Engineer: The target is the bacterial divalent ion tolerance protein CutA1: MTPYIQVVTTVADRTVAERLAAHLLEQRLAACVQITPCTSWYRWQGAIEQGEEMVCTVKSRRDLFPELCRAVRALHPYEVPEILASPVVDGGESYLHWLEQELRPAKED

The starting binder is a nanobody, numbered sequentially along its chain: EVQLLESGGGEVQPGGSLRLSCAASGFTIGDSAMSWYRQAPGKQREWVSVIYTDGTTLYAESVKGRFTISRDNAKNTLYLQMSSLRAEDTAVYYCAKSVGPHAGERAAYWGQGTLVTVKP

Predicted starting complex, target first:
């Protein structure tokens, strides 16, 4: 088990997704944000709803999640935004090393 | 009951300006992200701008630098100041409040719309 996580969030519009990505990278809360289009099908208020969205897949570290979640929430247009973290069980050594270099330093104590 | 009522549309010459208003009731406008959308005849509705609860704003590339979203919390009203208007800005403009976890017509409250016509 690595200390890293992937966090997914979705928004309707590419410009919103790009602003979110830029902010997380600038704050070093993410080392990478991948933006891909999708169609979301989901249950909402007794029916099946669908919409076109952009998935933001954020490469980060578990200790950063509280701050990452707050940052995403602040720039998210939805009241009930998808913000889900999944653990990175294993990864290529050079890629994980790069992730650590680009994220905020872990706390010292 | 959440209601959104747009106003301020009309005819304008290219290069002209208009200010759209969206009066909100049933919730406090400053407690939600609020958006403007527009729909030209025969086209899909497209996102124009959003203002977040902290006052941060974003714009679609096609309107950046020409449109300004703002709100007046005391009046519970959202605004869209439009300047340097072009023929391609002709559309029905809607304000919206997202309430669902994903995109979708029924995952937001919409106003009835206000028509903006920019003469060719």
């Amino acid at each position: 088990m690595t200390p890293y996580i992937q966090v997914v969030t979705t928004v309707a519009d590419r410009t919103v997704a790009e602003r979110l990505a830029a902010h997380l990278l600038e704050q070093r809360l993410a080392a990478c944000v991948q933006i891909t289009p999708c169609t979301s099908w989901y249950r909402w208020q007794g029916a099946i709803e669908q919409g076109e969205e952009m998935v933001c897949t954020v490469k980060s570290r578990r200790d950063l999640f509280p701050e990452l979640c707050r940052a995403v929430r602040a720039l998210h247009p939805y009241e009930v935004p998808e913000i889900l973290a999944s653990p990175v069980v294993d990864g290529g050594e050079s890629y994980l090393h790069w992730l650590e270099q680009e994220l905020r330093p872990a706390k010292e104590d | 009951e959440v209601q959104l009522l747009e106003s301020g549309g009309g005819e304008v010459q290219p290069g002209g300006s208009l200010r759209l208003s969206c009066a909100a009731s049933g919730f406090t406008i400053g407690d939600s992200a609020m958006s403007w959308y527009r729909q030209a005849p025969g086209k899909q509705r497209e996102w124009v701008s959003v203002i977040y609860t902290d006052g941060t704003t974003l714009y679609a590339e096609s309107v950046k630098g020409r449109f300004t979203i703002s709100r007046d919390n005391a009046k519970n009203t959202l605004y869209l100041q439009m300047s340097s208007l072009r023929a391609e800005d002709t559309a029905v403009y809607y304000c919206a409040k997202s309430v669902g976890p994903h995109a979708g017509e029924r995952a937001a409250y919409w106003g009835q719309g206000t028509l903006v016509t920019v003469k060719p």

How does it sit?

Analyst: The structures are computed, and every effect comes from comparing predicted interfaces, with nothing measured. The binder's CDR3 makes most of the contacts, reaching target Tyr42, Trp44, Glu49, Glu53 and Tyr78, with a salt bridge from its Lys97 to target Glu79. CDR1 and CDR2 meet the target between Leu75 and Glu79, while binder Trp47 and Leu58 rest on the target helix carrying Val16.

Engineer: What does Y59Q do to binding?

Analyst: Nothing, as predicted. Tyrosine and glutamine at this CDR2 position both just graze target Thr15. Only improvements enter the working design, so Tyr59 stays.

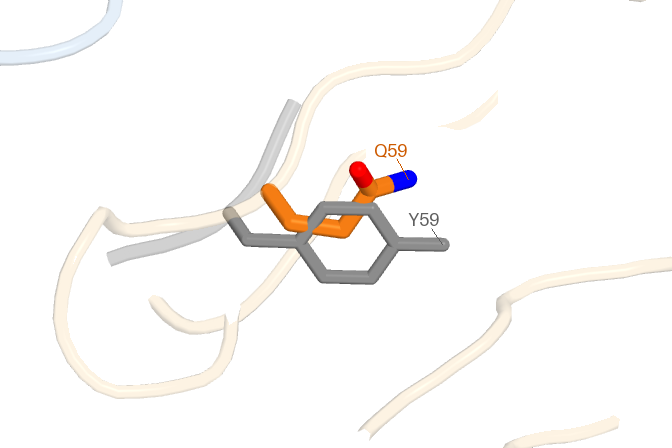
Y59Q is shown with the old side chain gray and the new one orange; target residues, blue in other close-ups, are too distant to appear. Each close-up shows one of several predicted models, with close polar atoms joined by dashes; the text counts only contacts that most of the models share.

Engineer: Is binding lower or higher after H102W?

Analyst: Much lower, by prediction. His102 in CDR3 hydrogen-bonds to target Thr10 and Glu53 and fits against Ser40, Tyr42 and Glu82. The variant cannot be placed reliably, probably because tryptophan is too large for this polar niche.

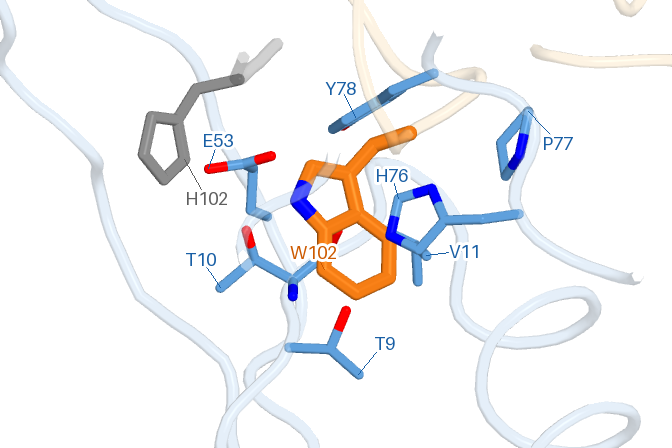
H102W is laid onto the earlier pose, near target Thr10, Glu53 and Tyr78.

Engineer: If the working design acquires Y52F, which way would binding move?

Analyst: Upward, the prediction says. This CDR2 residue loses its hydrogen bond to the backbone of target Leu75, but still lies against Leu75 and His76 and adds Pro77. Without the hydroxyl, the ring may settle better on this patch. Phe52 is carried forward.

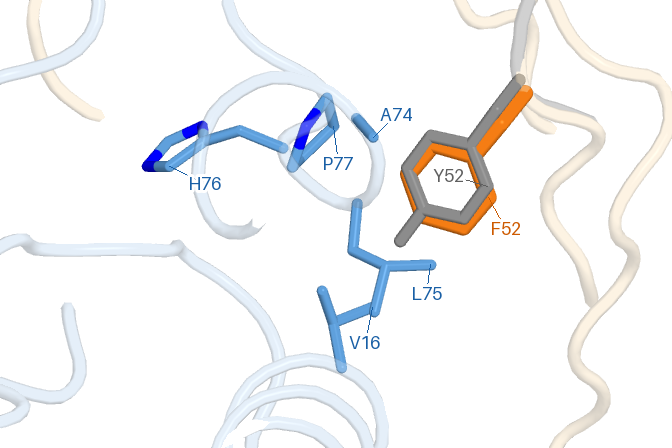
Y52F is shown with target Leu75, His76 and Pro77.

Engineer: Sum up the binding consequence of A33W.

Analyst: A steep predicted decline. Ala33 in CDR1 sits against target Pro77, and with tryptophan no dependable complex emerges. There seems to be room for a methyl group but not a double ring.

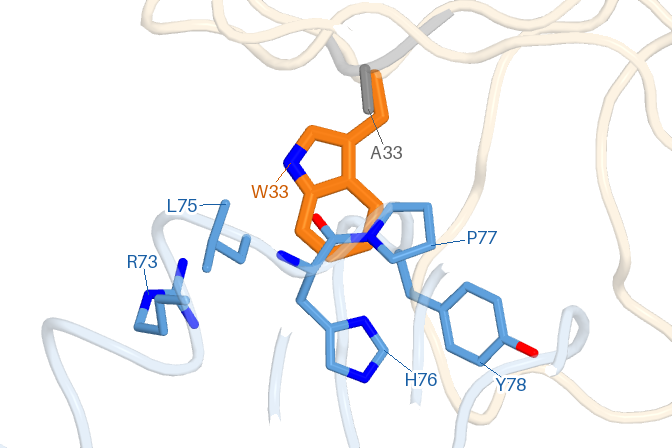
A33W is laid onto the earlier pose, near target His76, Pro77 and Tyr78.

Engineer: Does A107G leave binding lower or higher?

Analyst: Lower, as modelled. Either residue in CDR3 only brushes target Tyr42 and Trp44, and binder Arg106 even gains a hydrogen bond to the backbone of target Gln45. The contacts don't explain the drop; glycine may loosen the loop.

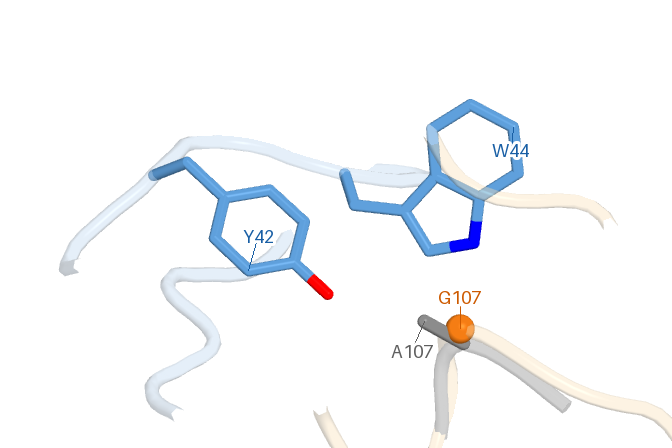
A107G is shown with target Tyr42 and Trp44.

Engineer: Suppose the next step is L58W. Where would binding go?

Analyst: Up, by prediction. Leucine in CDR2 touches target Val16 and Arg19; tryptophan keeps both and extends to Leu20 and Leu75, plausibly covering more hydrophobic surface. Binder Tyr37 also gains a hydrogen bond to target Asp13, though binder Lys64 comes near the like-charged target Arg19. Trp58 joins Phe52 in the working design.

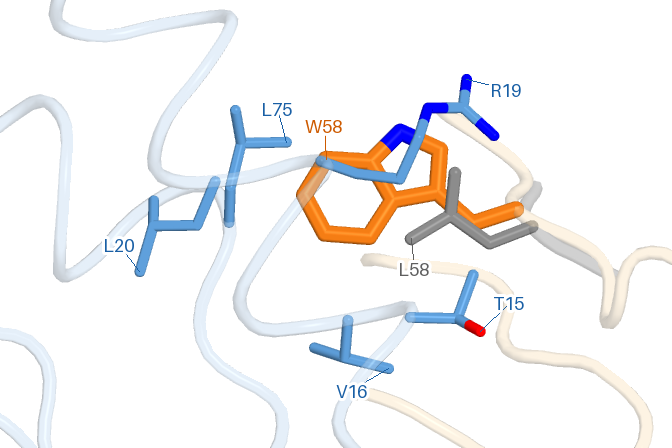
L58W is shown with target Val16, Arg19, Leu20 and Leu75.

Engineer: Briefly, what is the effect of R106I?

Analyst: A large computed decline. Arg106 in CDR3 forms a salt bridge with target Glu49 and backbone hydrogen bonds with Trp44 and Glu49. The variant has no trustworthy placement. Isoleucine cannot pair with the acid, and its branching may also disturb the backbone.

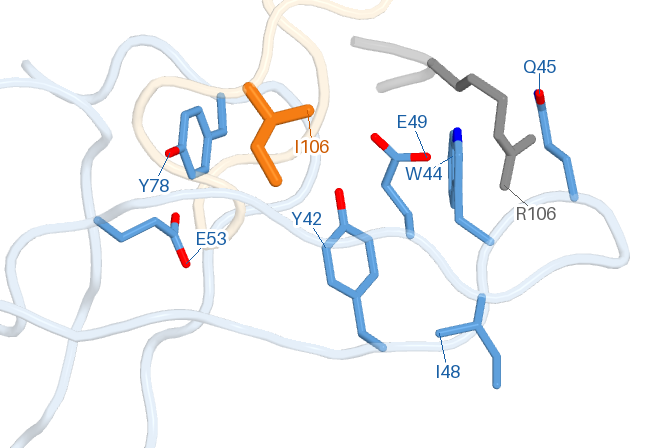
R106I is laid onto the earlier pose, near target Trp44, Gln45 and Glu49.

Engineer: Is binding higher or lower with H102L?

Analyst: Far lower, in the prediction, and the binding arrangement becomes uncertain. Leucine is near histidine in size but cannot make its side-chain hydrogen bonds to target Thr10 and Glu53. Alongside the tryptophan result, this suggests that the site needs polar chemistry as well as fit.

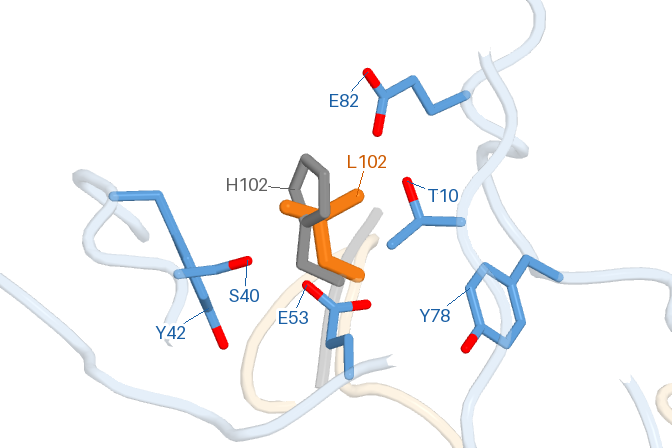
H102L is shown with target Thr10, Ser40, Tyr42 and Glu53.

Engineer: Which direction would binding take with W58D?

Analyst: Sharply downward, as modelled. Tryptophan spans target Val16, Arg19, Leu20 and Leu75, whereas aspartate yields no reliable pose. Any attraction to the arginine apparently cannot replace that broad nonpolar cover.

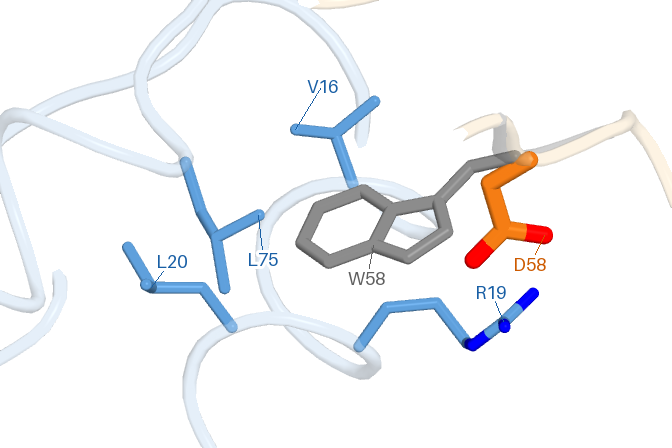
W58D is laid onto the earlier pose, near target Val16, Arg19, Leu20 and Leu75.

Engineer: Give me a short verdict on A103Y.

Analyst: A major predicted decline. Ala103 in CDR3 nestles against target Ala12, Gly51 and Glu53, its backbone bonding to Tyr42, Glu53 and Tyr78. Tyrosine adds packing on target Tyr78 but loses it on Gly51 and Glu53, along with the Tyr42 bond. Binder Ser32 and Tyr37 lose their hydrogen bonds too, so the bulk probably shifts the binder.

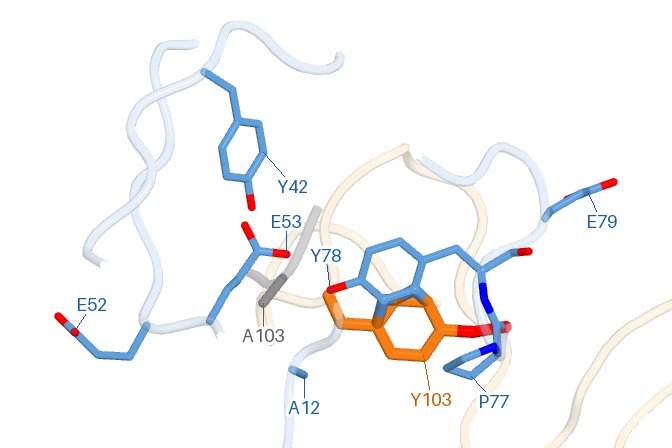
A103Y is shown with target Ala12, Tyr42, Glu53 and Tyr78.

Engineer: Does G104D raise or lower binding?

Analyst: It lowers predicted binding greatly. Gly104 in CDR3 skims target Tyr42 and the stretch from Glu49 to Gly51, and the variant finds no convincing position. The loop may need glycine's backbone freedom, or target Glu49 may repel the new acid.

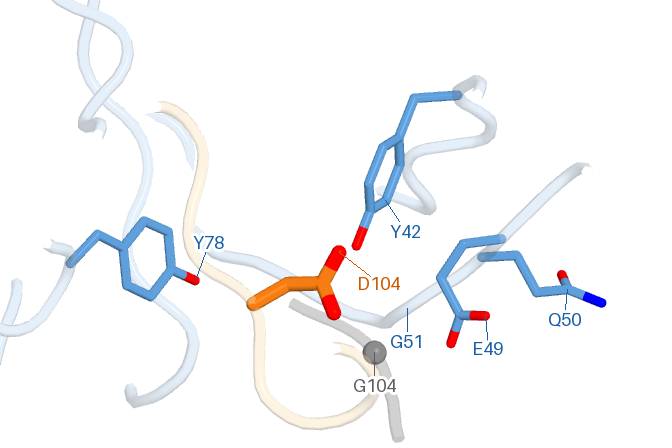
G104D is laid onto the earlier pose, near target Tyr42, Glu49, Gln50 and Gly51.

Engineer: Were the working design to take G100F, how would binding move?

Analyst: A long way down, by computation. Gly100 in CDR3 makes only glancing contact with target Trp44, Tyr78 and Val80. Those neighbours might seem to suit phenylalanine, yet the pose becomes doubtful. Perhaps the ring cannot fit without reshaping the loop.

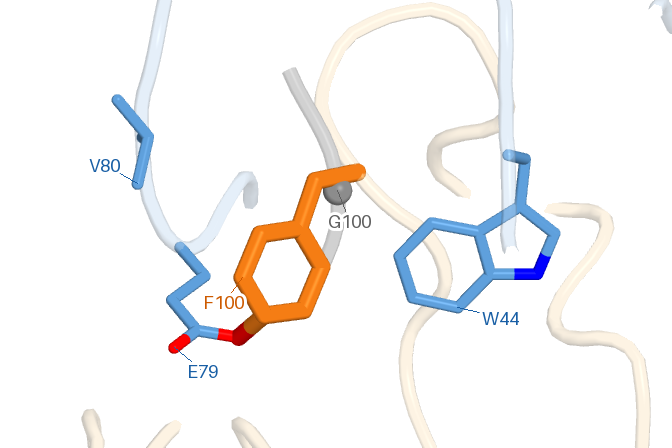
G100F is shown with target Trp44, Glu79 and Val80.

Engineer: What is the consequence of A107G now that the binder has Trp58?

Analyst: A predicted decline, this time large. Contact with target Tyr42 and Trp44 stays faint, but binder Ser32 and Glu105 lose hydrogen bonds to target Glu79 and Glu49 respectively, and binder Ala103 comes off target Gly51. That fits alanine helping to hold the loop's shape.

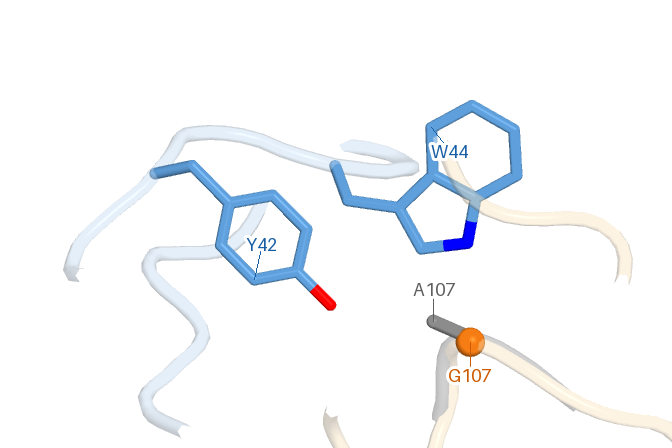
A107G is shown beside target Tyr42 and Trp44.

Engineer: Lower or higher after P101H?

Analyst: Much lower, as computed. Pro101 in CDR3 lies against target Tyr42 and Trp44, and with histidine the complex is poorly defined. Proline likely supplies both a nonpolar face for those rings and a rigid bend beside binder His102.

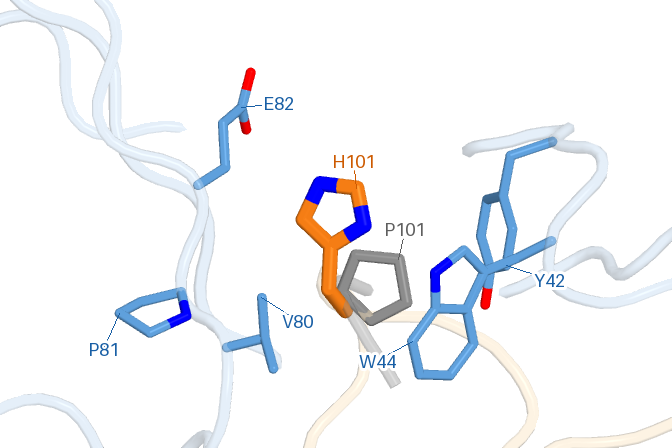
P101H is shown with target Tyr42, Trp44 and Val80.

Engineer: Where would the substitution W58Q send binding?

Analyst: Steeply down, by prediction. Glutamine still touches target Val16 and Arg19 but misses Leu20 and Leu75. Binder Thr56 also leaves target Leu75, and binder Tyr37 loses its bond to target Asp13. A slim polar chain seems unable to bridge the patch.

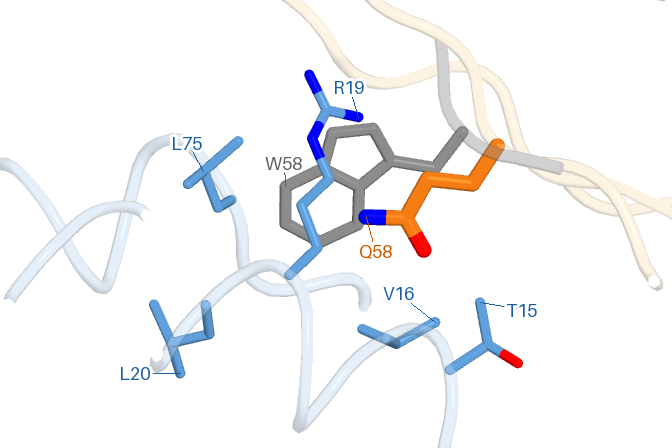
W58Q is shown with target Val16, Arg19, Leu20 and Leu75.

Engineer: Describe the effect of F52V.

Analyst: A large modelled decline. Valine keeps target Leu75 but gives up His76 and Pro77, and binder Trp58 slips off target Leu20. Being hydrophobic is apparently not enough here without the reach of a ring.

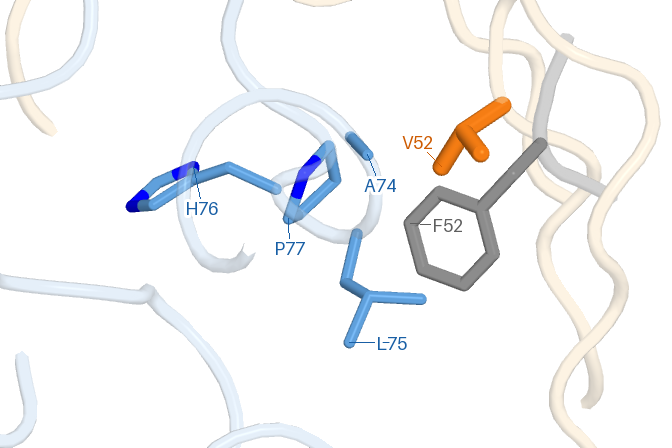
F52V is shown with target Leu75, His76 and Pro77.

Engineer: Is binding lower or higher after A107E?

Analyst: Far lower, in the prediction. Glutamate presses on target Tyr42 and Trp44, which alanine only brushes, and binder Ser98 and Gly104 gain hydrogen bonds. But binder Pro101 leaves target Tyr42, and binder His102 and Ser32 lose bonds to target Thr10 and Glu79 respectively. The new contacts seem to displace more valuable ones.

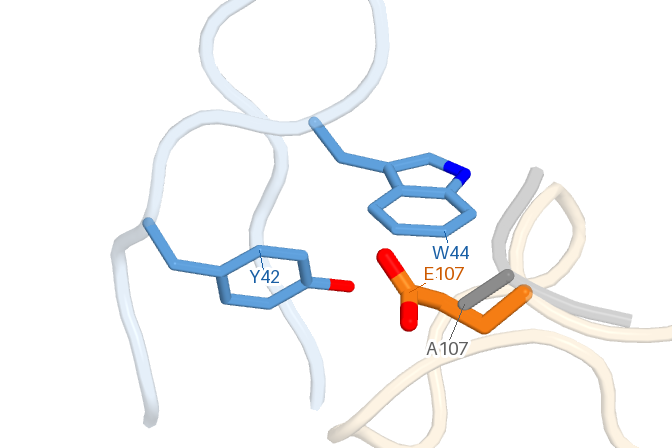
A107E is shown with target Tyr42 and Trp44.

Engineer: If this step brings in S98W, which way does binding go?

Analyst: Upward, as predicted. Serine in CDR3 touches only target Tyr78; tryptophan adds Ala12 and Pro77, plus a backbone-to-backbone hydrogen bond with target Glu79. Binder Tyr37 gains packing against target Asp13, while binder Ser32 loses its bond to target Glu79. The ring probably fills spare space, and Trp98 is kept.

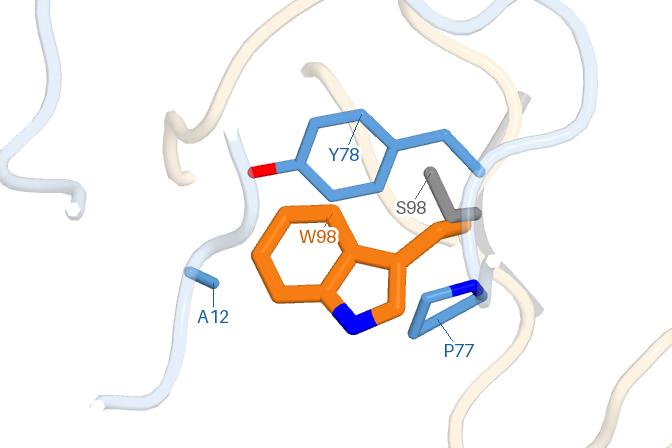
S98W is shown with target Ala12, Pro77 and Tyr78.

Engineer: What does W58Y do to binding?

Analyst: Weakens it, by prediction. Tyrosine retains target Arg19 but loses Val16, Leu20 and Leu75. Its smaller, hydroxyl-tipped ring appears unable to match tryptophan's nonpolar breadth, so Trp58 stays.

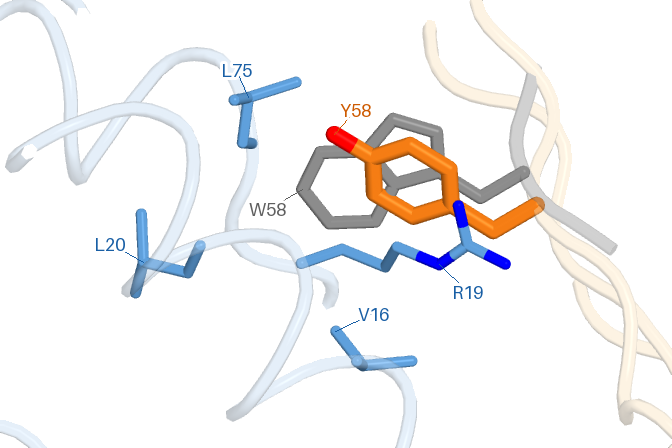
W58Y is shown with target Val16, Arg19, Leu20 and Leu75.

Engineer: Which design ranks highest overall?

Analyst: The one carrying Y52F, L58W and S98W, which has a confidently modelled interface and is predicted to bind far better than the start: EVQLLESGGGEVQPGGSLRLSCAASGFTIGDSAMSWYRQAPGKQREWVSVIFTDGTTWYAESVKGRFTISRDNAKNTLYLQMSSLRAEDTAVYYCAKWVGPHAGERAAYWGQGTLVTVKP

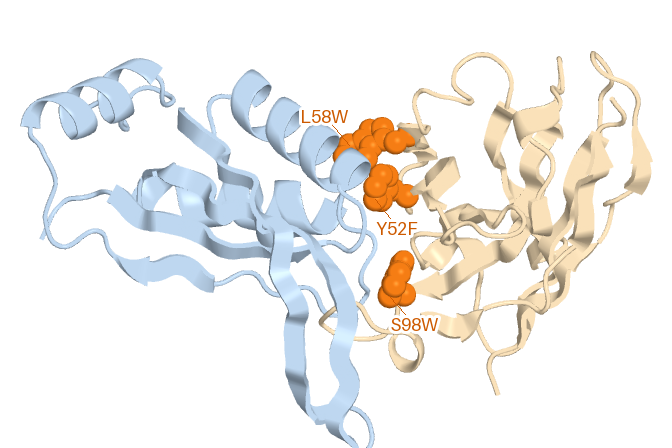
The final complex is shown with the target pale blue, the binder pale orange and the side chains that differ from the start as orange spheres.

Engineer: What does this target want from a binder?

Analyst: The predictions favor well-fitted aromatic side chains at three binder positions: Phe52 on target Leu75 to Pro77, Trp58 across target Val16, Arg19, Leu20 and Leu75, and Trp98 against target Ala12, Pro77 and Tyr78. Smaller or more polar residues fare worse there.

They also favor leaving the middle of CDR3 intact: Pro101 against the target's aromatic rings, His102 bonded to target Thr10 and Glu53, a small Ala103 that lets the backbone bond, and Arg106 paired with target Glu49. They argue against bulk at binder positions 33, 100 and 103, acids at 58, 104 and 107, and glycine at 107. Light contact does not make a position free to change: binder Tyr59 tolerates glutamine, but every substitution tried at Gly100, Gly104 and Ala107 lowers predicted binding.